# Designing a minibinder for the sheet edge of an archaeal ribonuclease

A glutamate juts from an exposed β-strand, with tyrosines for neighbours and a helix close by. This site belongs to our target, an archaeal protein of the ribonuclease HI family, and the design facing it is an 89-residue minibinder. All structures here are computed models, so every effect on binding is a prediction rather than a measurement.

Target sequence: MLKISTDGASRGNPGAAACSYIIKDENGTLIESYVEFLGETTNNVAEYTAIIRALTKAHLYSDPYLTIYSDSQLAIRQITGLYKIHKPHLQNLYTEVKKLSAQYQHVSWEHVPRTNPDIALCDRLCNEELDRHRI

Starting binder: MSEELKEILEKILKMVENEEEYVPIWKAPGMPGRTYEVFLDEDGKLVLMHYGEFLPDELQRGLIKAIREVNKAKTREERIEMLKKIISQ

The predicted pose of the binder on its target:
């Protein structure tokens, strides 16, 4: 089982944005970190994009079971079917998440607080990437 | 294994042997200033870091597999031995 933490950050909504993920094994060993500058977008798009990037590449591990952690209650509730999705651009991202998730035997979704150490690492990576692009 | 993966693993081996903190392993073609890095965490385990781009899939798959195997080792000397074994295959 892979443990994947994701984060999206923006400076403004919309504003300069970045996304990040980290992948840990079942023992908590960090294996991979990723960060990407997204240009100008919203925080919700950045959060979904982090999840999409992680799902796109986690297949390279050949693990059939993933747990994805996010501090975005909105994204987690939309993905798990507890919330309806009204905005068409978020519906498109949701559809991509479901398509990519089908690559795995099971994907678990967990909402965690911003103070979670792994979310905090993703947030630091995002902010460092944003700092590199603001000048 | 591909020659590209072998070259990357040899760079990682030298980093571990020399007790360095990180090594650049790949630069994206046409994107100067971007690197893919492998670094050692607090426990001496290997971590892959990317900035906005991924390695070609088969290269990244092979690298991830090697990192996960090497990270099973408990000591620096065991990691060196595992890296040498993987490279010789």
């Amino acid at each position: 089982m892979l443990k994947i933490s994701t984060d999206g950050a923006s400076r403004g909504n919309p504003g300069a944005a970045a996304c990040s993920y980290i992948i840990k094994d079942e023992n908590g060993t960090l294996i991979e970190s990723y960060v990407e500058f997204l240009g100008e977008t919203t925080n919700n798009v950045a959060e979904y994009t982090a999840i999409i990037r992680a799902l796109t590449k986690a297949h390279l591990y050949s693990d059939p079971y993933l747990t994805i952690y996010s501090d975005s209650q909105l994204a987690i509730r939309q993905i798990t079917g507890l919330y309806k999705i009204h905005k068409p651009h978020l519906q498109n991202l949701y559809t991509e998440v479901k398509k990519l998730s089908a690559q795995y035997q099971h994907v678990s979704w967990e909402h965690v607080p911003r103070t979670n150490p792994d979310i905090a690492l993703c947030d630091r990576l995002c902010n460092e990437e944003l700092d590199r692009h603001r000048i | 294994m591909s020659e590209e993966l072998k070259e990357i693993l040899e760079k990682i081996l030298k980093m571990v042997e020399n007790e360095e903190e990180y090594v650049p392993i790949w630069k994206a073609p046409g994107m100067p200033g971007r690197t893919y890095e492998v670094f050692l965490d607090e426990d001496g385990k290997l971590v892959l870091m990317h900035y906005g781009e991924f390695l070609p899939d088969e290269l990244q798959r092979g690298l991830i597999k090697a990192i996960r195997e090497v990270n099973k080792a408990k000591t620096r000397e065991e990691r060196i031995e595992m890296l040498k074994k993987i490279i010789s295959q």

The binder's third strand pairs with the target's edge strand through backbone hydrogen bonds to Ile31, Ser33 and Val35, passing that glutamate, Glu32. The binder's second helix lies against target Lys57, Leu60 and Tyr61, while binder Arg34 reaches from a loop to form a salt bridge with target Glu129.

Each step makes one replacement in the reference, the best design so far, and is compared with it.

## The paired strand and the neighbouring helix

Step 1, H50K, ranks better. On the binder's third strand, His50 hydrogen-bonds to target Glu32 and rests against Glu32 and Tyr34. Lysine preserves the packing and backbone pairing, forms a salt bridge with Glu32 and hydrogen-bonds to target Tyr21. Nearby, binder Glu53 gains a salt bridge to target Lys57 as binder Phe54 loses its contacts. Better charge pairing is a plausible cause, and Lys50 is carried forward.

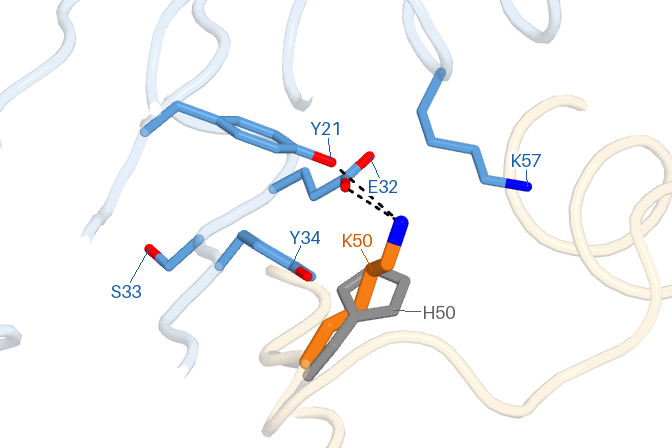
H50K, with the old side chain in gray, the new one in orange, and target Tyr21, Glu32 and Tyr34 among the residues in blue. The close-ups each come from a single predicted structure, whose polar contacts are dashed; the text goes by what most predictions agree on, which may be fewer bonds.

With Q60V in step 2, predicted affinity decreases sharply. Both side chains touch target Leu60 from the binder's second helix, but binder Ile64 loses that leucine and Lys50 loses its bond to target Tyr21. Valine branches close to the backbone, which may suit this helix poorly.

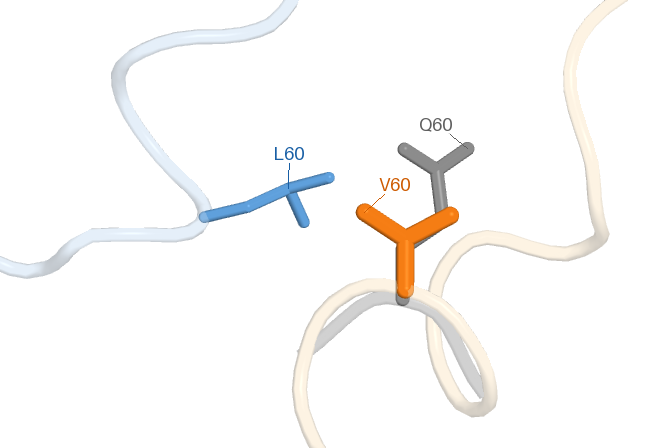
Q60V beside target Leu60.

Step 3 tries K50P, which ranks far worse. The variant has no reliable modelled placement on the target. Proline lacks both lysine's charge and the backbone NH used in strand pairing, so it probably disrupts the shared sheet.

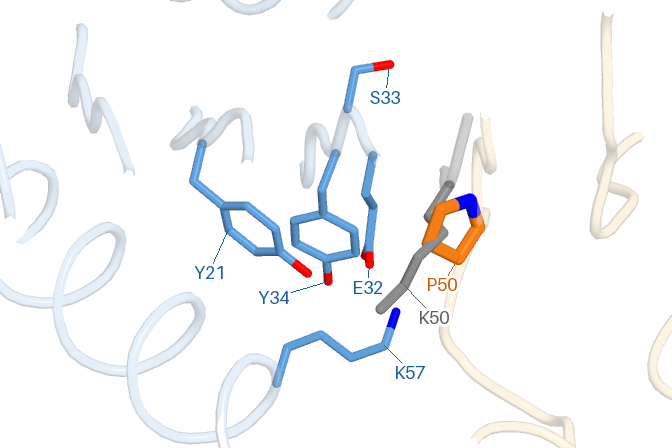
K50P with target Glu32, Ser33 and Tyr34.

G52E, in step 4, is predicted to be harmful. Binder Gly52, in the loop just past the strand, makes a backbone hydrogen bond with target Val35. Glutamate gives up that bond and brings a negative charge near target Glu36. The salt bridge from binder Asp57 to target Lys57 also disappears.

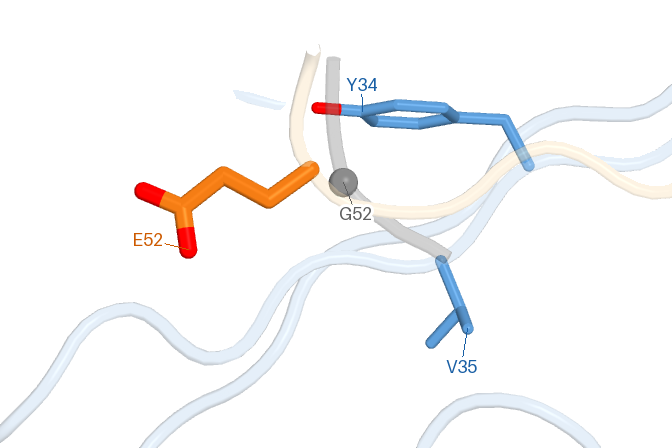
G52E near target Tyr34 and Val35.

In step 5, L48N ranks far worse. Asparagine retains this strand position's backbone bonds to target Ile31 and Ser33 and its packing against Glu32, even adding a hydrogen bond to the Ile31 backbone. However, binder Arg68 parts from Ile31, and Lys50 from target Tyr21. The added bond apparently cannot make up for leucine's hydrophobic bulk.

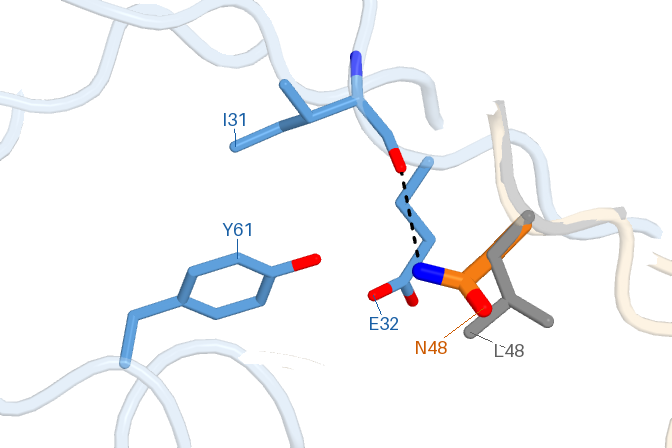
L48N with target Ile31, Glu32 and Tyr61.

## Along the binder's second helix

Predicted affinity decreases steeply with D57V in step 6. Binder Asp57 forms a salt bridge with target Lys57 and leans on Leu60, whereas the valine variant finds no dependable docking position. Losing the charge pair is a likely contributor.

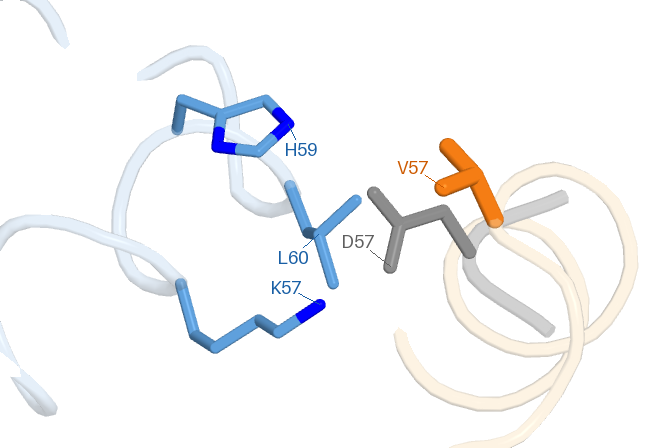
D57V laid onto the earlier design's pose, beside target Lys57, His59 and Leu60.

Step 7, R68N, is predicted to be very harmful. In this reference, binder Arg68 lies against target Ile31 and Tyr61, hydrogen-bonds to the Tyr61 backbone and forms a salt bridge with target Asp63. Short, neutral asparagine seems unlikely to cover those roles, though the modelled complex is too uncertain to show its contacts.

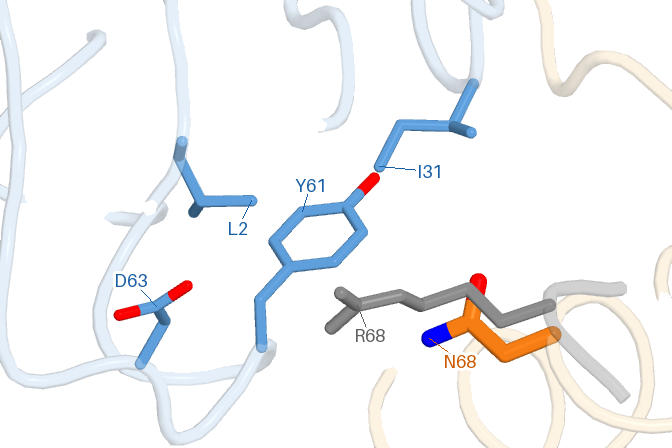
R68N with target Leu2, Ile31, Tyr61 and Asp63.

R61I ranks worse in step 8. Isoleucine touches target Leu60 just as arginine does, but the binder's strand loses contacts: Leu48 with target Glu32, and Lys50 with target Tyr21. A β-branched residue in the helix may shift how the binder sits.

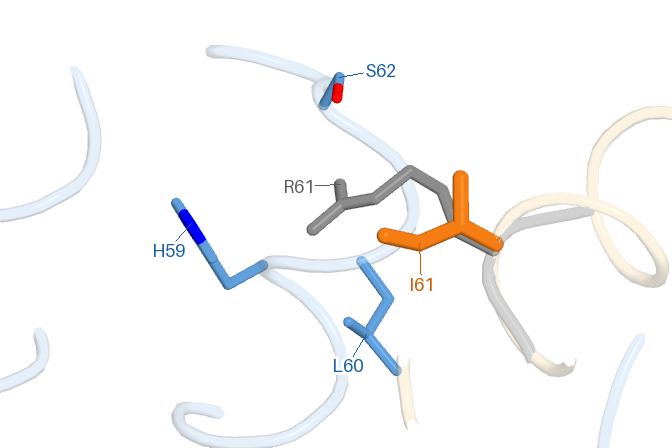
R61I beside target His59, Leu60 and Ser62.

## The end of the helix and the adjoining loop

With A73L in step 9, predicted affinity increases. Neither residue makes lasting contact with the target from this loop. Elsewhere, binder Arg34 gains packing against target Arg132 and binder Lys45 hydrogen-bonds to target Thr29, while binder Glu53 loses its salt bridge and Ile64 leaves target Leu60. The effect is presumably indirect, perhaps through the binder's own packing. The reference now carries H50K/A73L.

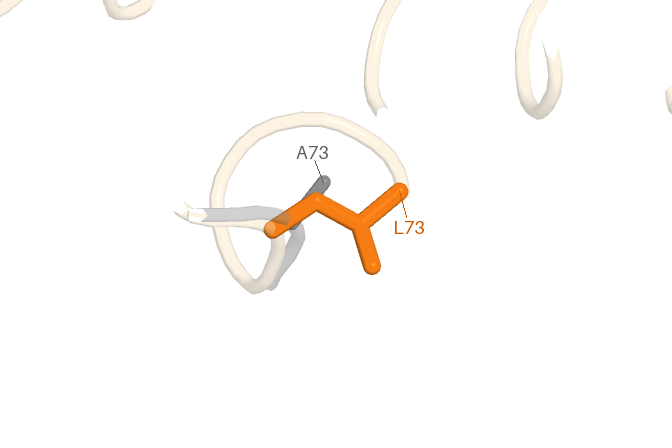
A73L, with no target residue close enough to be drawn.

Step 10 brings R68A, which ranks far worse. In the new reference, binder Arg68 still rests on target Ile31 and Tyr61, although its earlier polar contacts are no longer evident. Alanine holds on to neither residue, suggesting that this patch needs a long side chain.

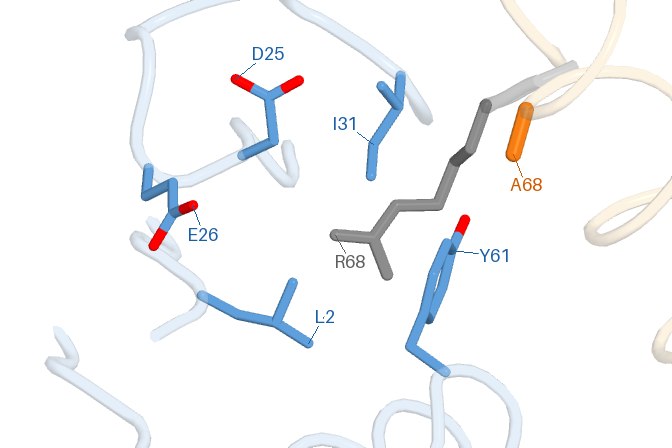
R68A with target Asp25, Glu26, Ile31 and Tyr61.

I67V is predicted to be harmful in step 11. Both side chains only graze target Ile31, but neighbouring binder Arg68 loses its packing there, and Lys50 its bond to target Tyr21. Isoleucine's extra carbon may help position the helix.

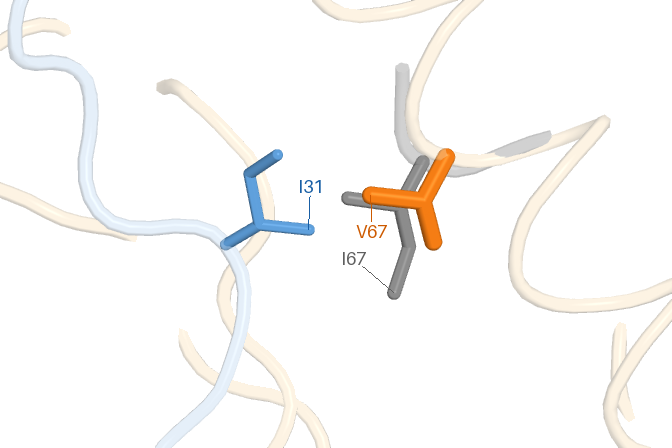
I67V near target Ile31.

In step 12, N71L ranks far worse. Binder Asn71 merely brushes target Thr29, yet with leucine the binder cannot be placed with any certainty. So slight a contact does not explain so large an effect.

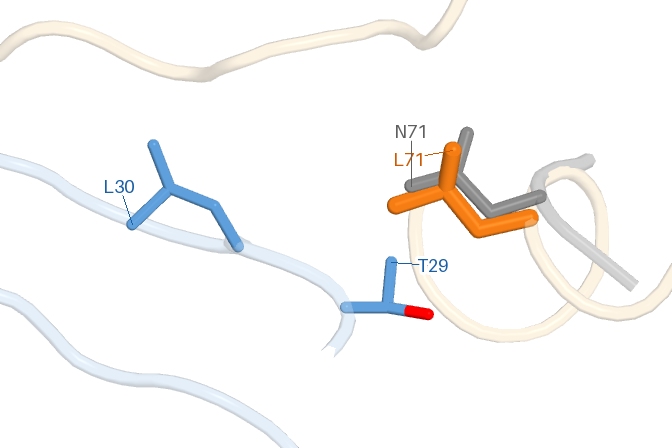
N71L near target Thr29 and Leu30.

## Around the target's edge strand

Predicted affinity decreases with K50R in step 13. Arginine reproduces lysine's contacts, including those to target Glu32 and Tyr21, but its charge also comes close to target Lys57. That repulsion may be why lysine fits better.

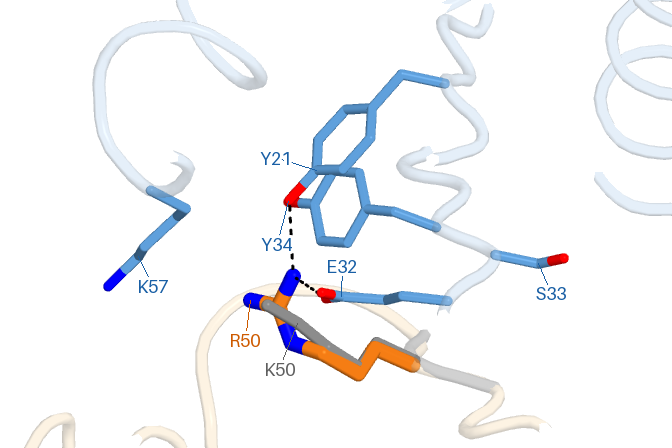
K50R among target Tyr21, Glu32, Tyr34 and Lys57.

Step 14, R68Y, is predicted to be strongly harmful. Tyrosine still lies against target Ile31 and Tyr61, while binder Lys45 loses its packing with target Thr29. Covering the patch seems insufficient, and arginine's charge or flexibility may matter too.

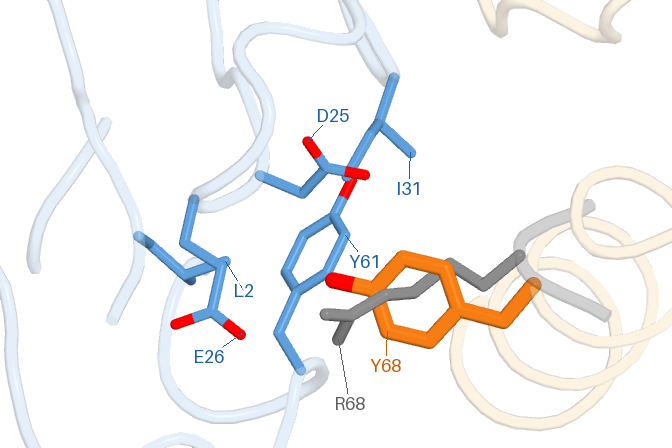
R68Y beside target Asp25, Glu26, Ile31 and Tyr61.

K50E ranks worse in step 15. Backbone pairing and packing survive, but the bond to target Tyr21 goes, and the salt bridge with target Glu32 becomes a meeting of like charges. This supports the idea that lysine's positive charge is part of its advantage.

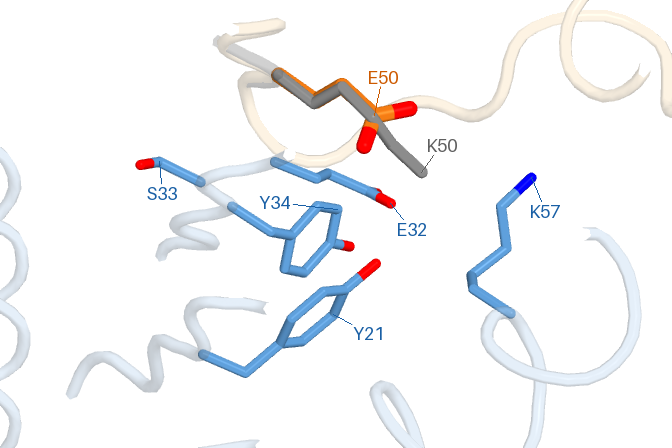
K50E with target Tyr21, Glu32 and Tyr34.

With R68W in step 16, predicted affinity decreases greatly. Tryptophan covers target Ile31 and Tyr61 and also reaches Leu2, while binder Asp57 loses touch with target Leu60 and binder Lys45 loses its hydrogen bond to target Thr29. As with tyrosine, a rigid, neutral ring appears to be a poor substitute for arginine.

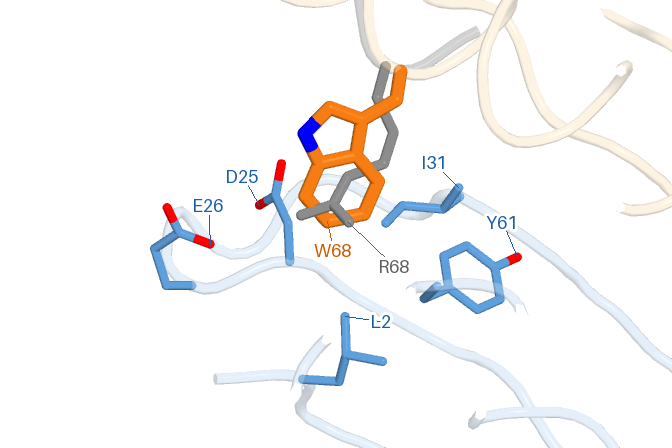
R68W with target Leu2, Ile31 and Tyr61.

Step 17 tries G52K, and it ranks worse. Lysine rests against target Glu36, but the backbone bond to target Val35 is lost, as is the contact between binder Met49 and target Leu125. Since side chains of either charge cost the same backbone bond, the loop probably relies on glycine's conformational freedom.

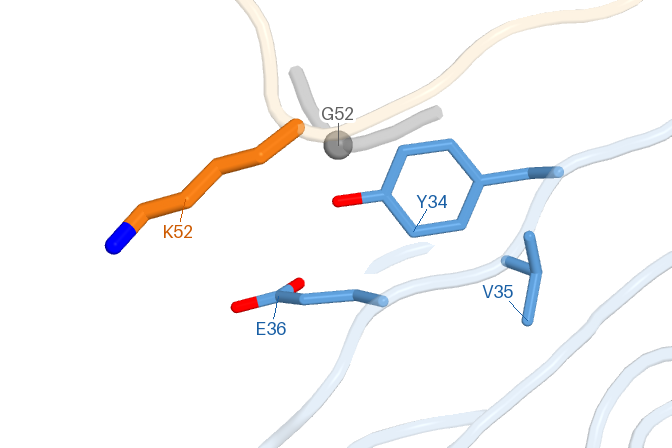
G52K beside target Tyr34, Val35 and Glu36.

## The whole interface

The best design overall is H50K/A73L, which ranks better than the start and has a confidently predicted interface.

Final binder: MSEELKEILEKILKMVENEEEYVPIWKAPGMPGRTYEVFLDEDGKLVLMKYGEFLPDELQRGLIKAIREVNKLKTREERIEMLKKIISQ

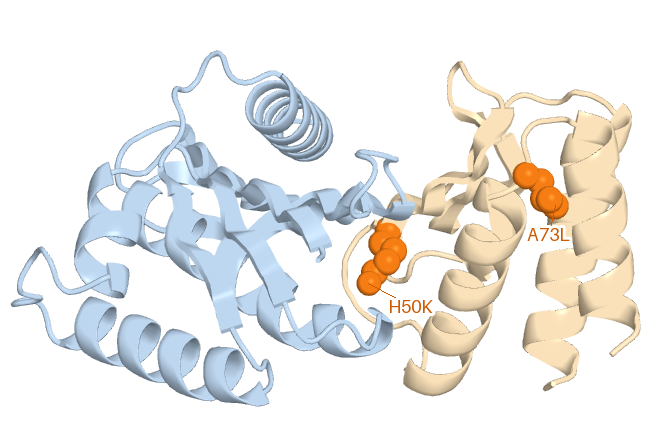
The final complex, with the target in pale blue, the binder in pale orange and the H50K/A73L side chains as orange spheres.

The predictions favor a binder that extends the target's sheet along Ile31, Ser33 and Val35. On the binder, that means hydrophobic leucine at position 48, glycine at 52, and lysine at 50 to meet target Glu32 and Tyr21. Lysine outranks histidine, arginine and glutamate there, and proline is especially disfavored.

On the binder's helix, the models prefer acidic Asp57 opposite target Lys57, Gln60 and Arg61 against target Leu60, and long, flexible, positive Arg68 across target Ile31 and Tyr61. They argue against β-branched hydrophobic residues at binder positions 57, 60 and 61, and against short or aromatic ones at 68. Binder positions with little or no target contact count as well: the predictions favor keeping Ile67 and Asn71 and placing leucine at 73.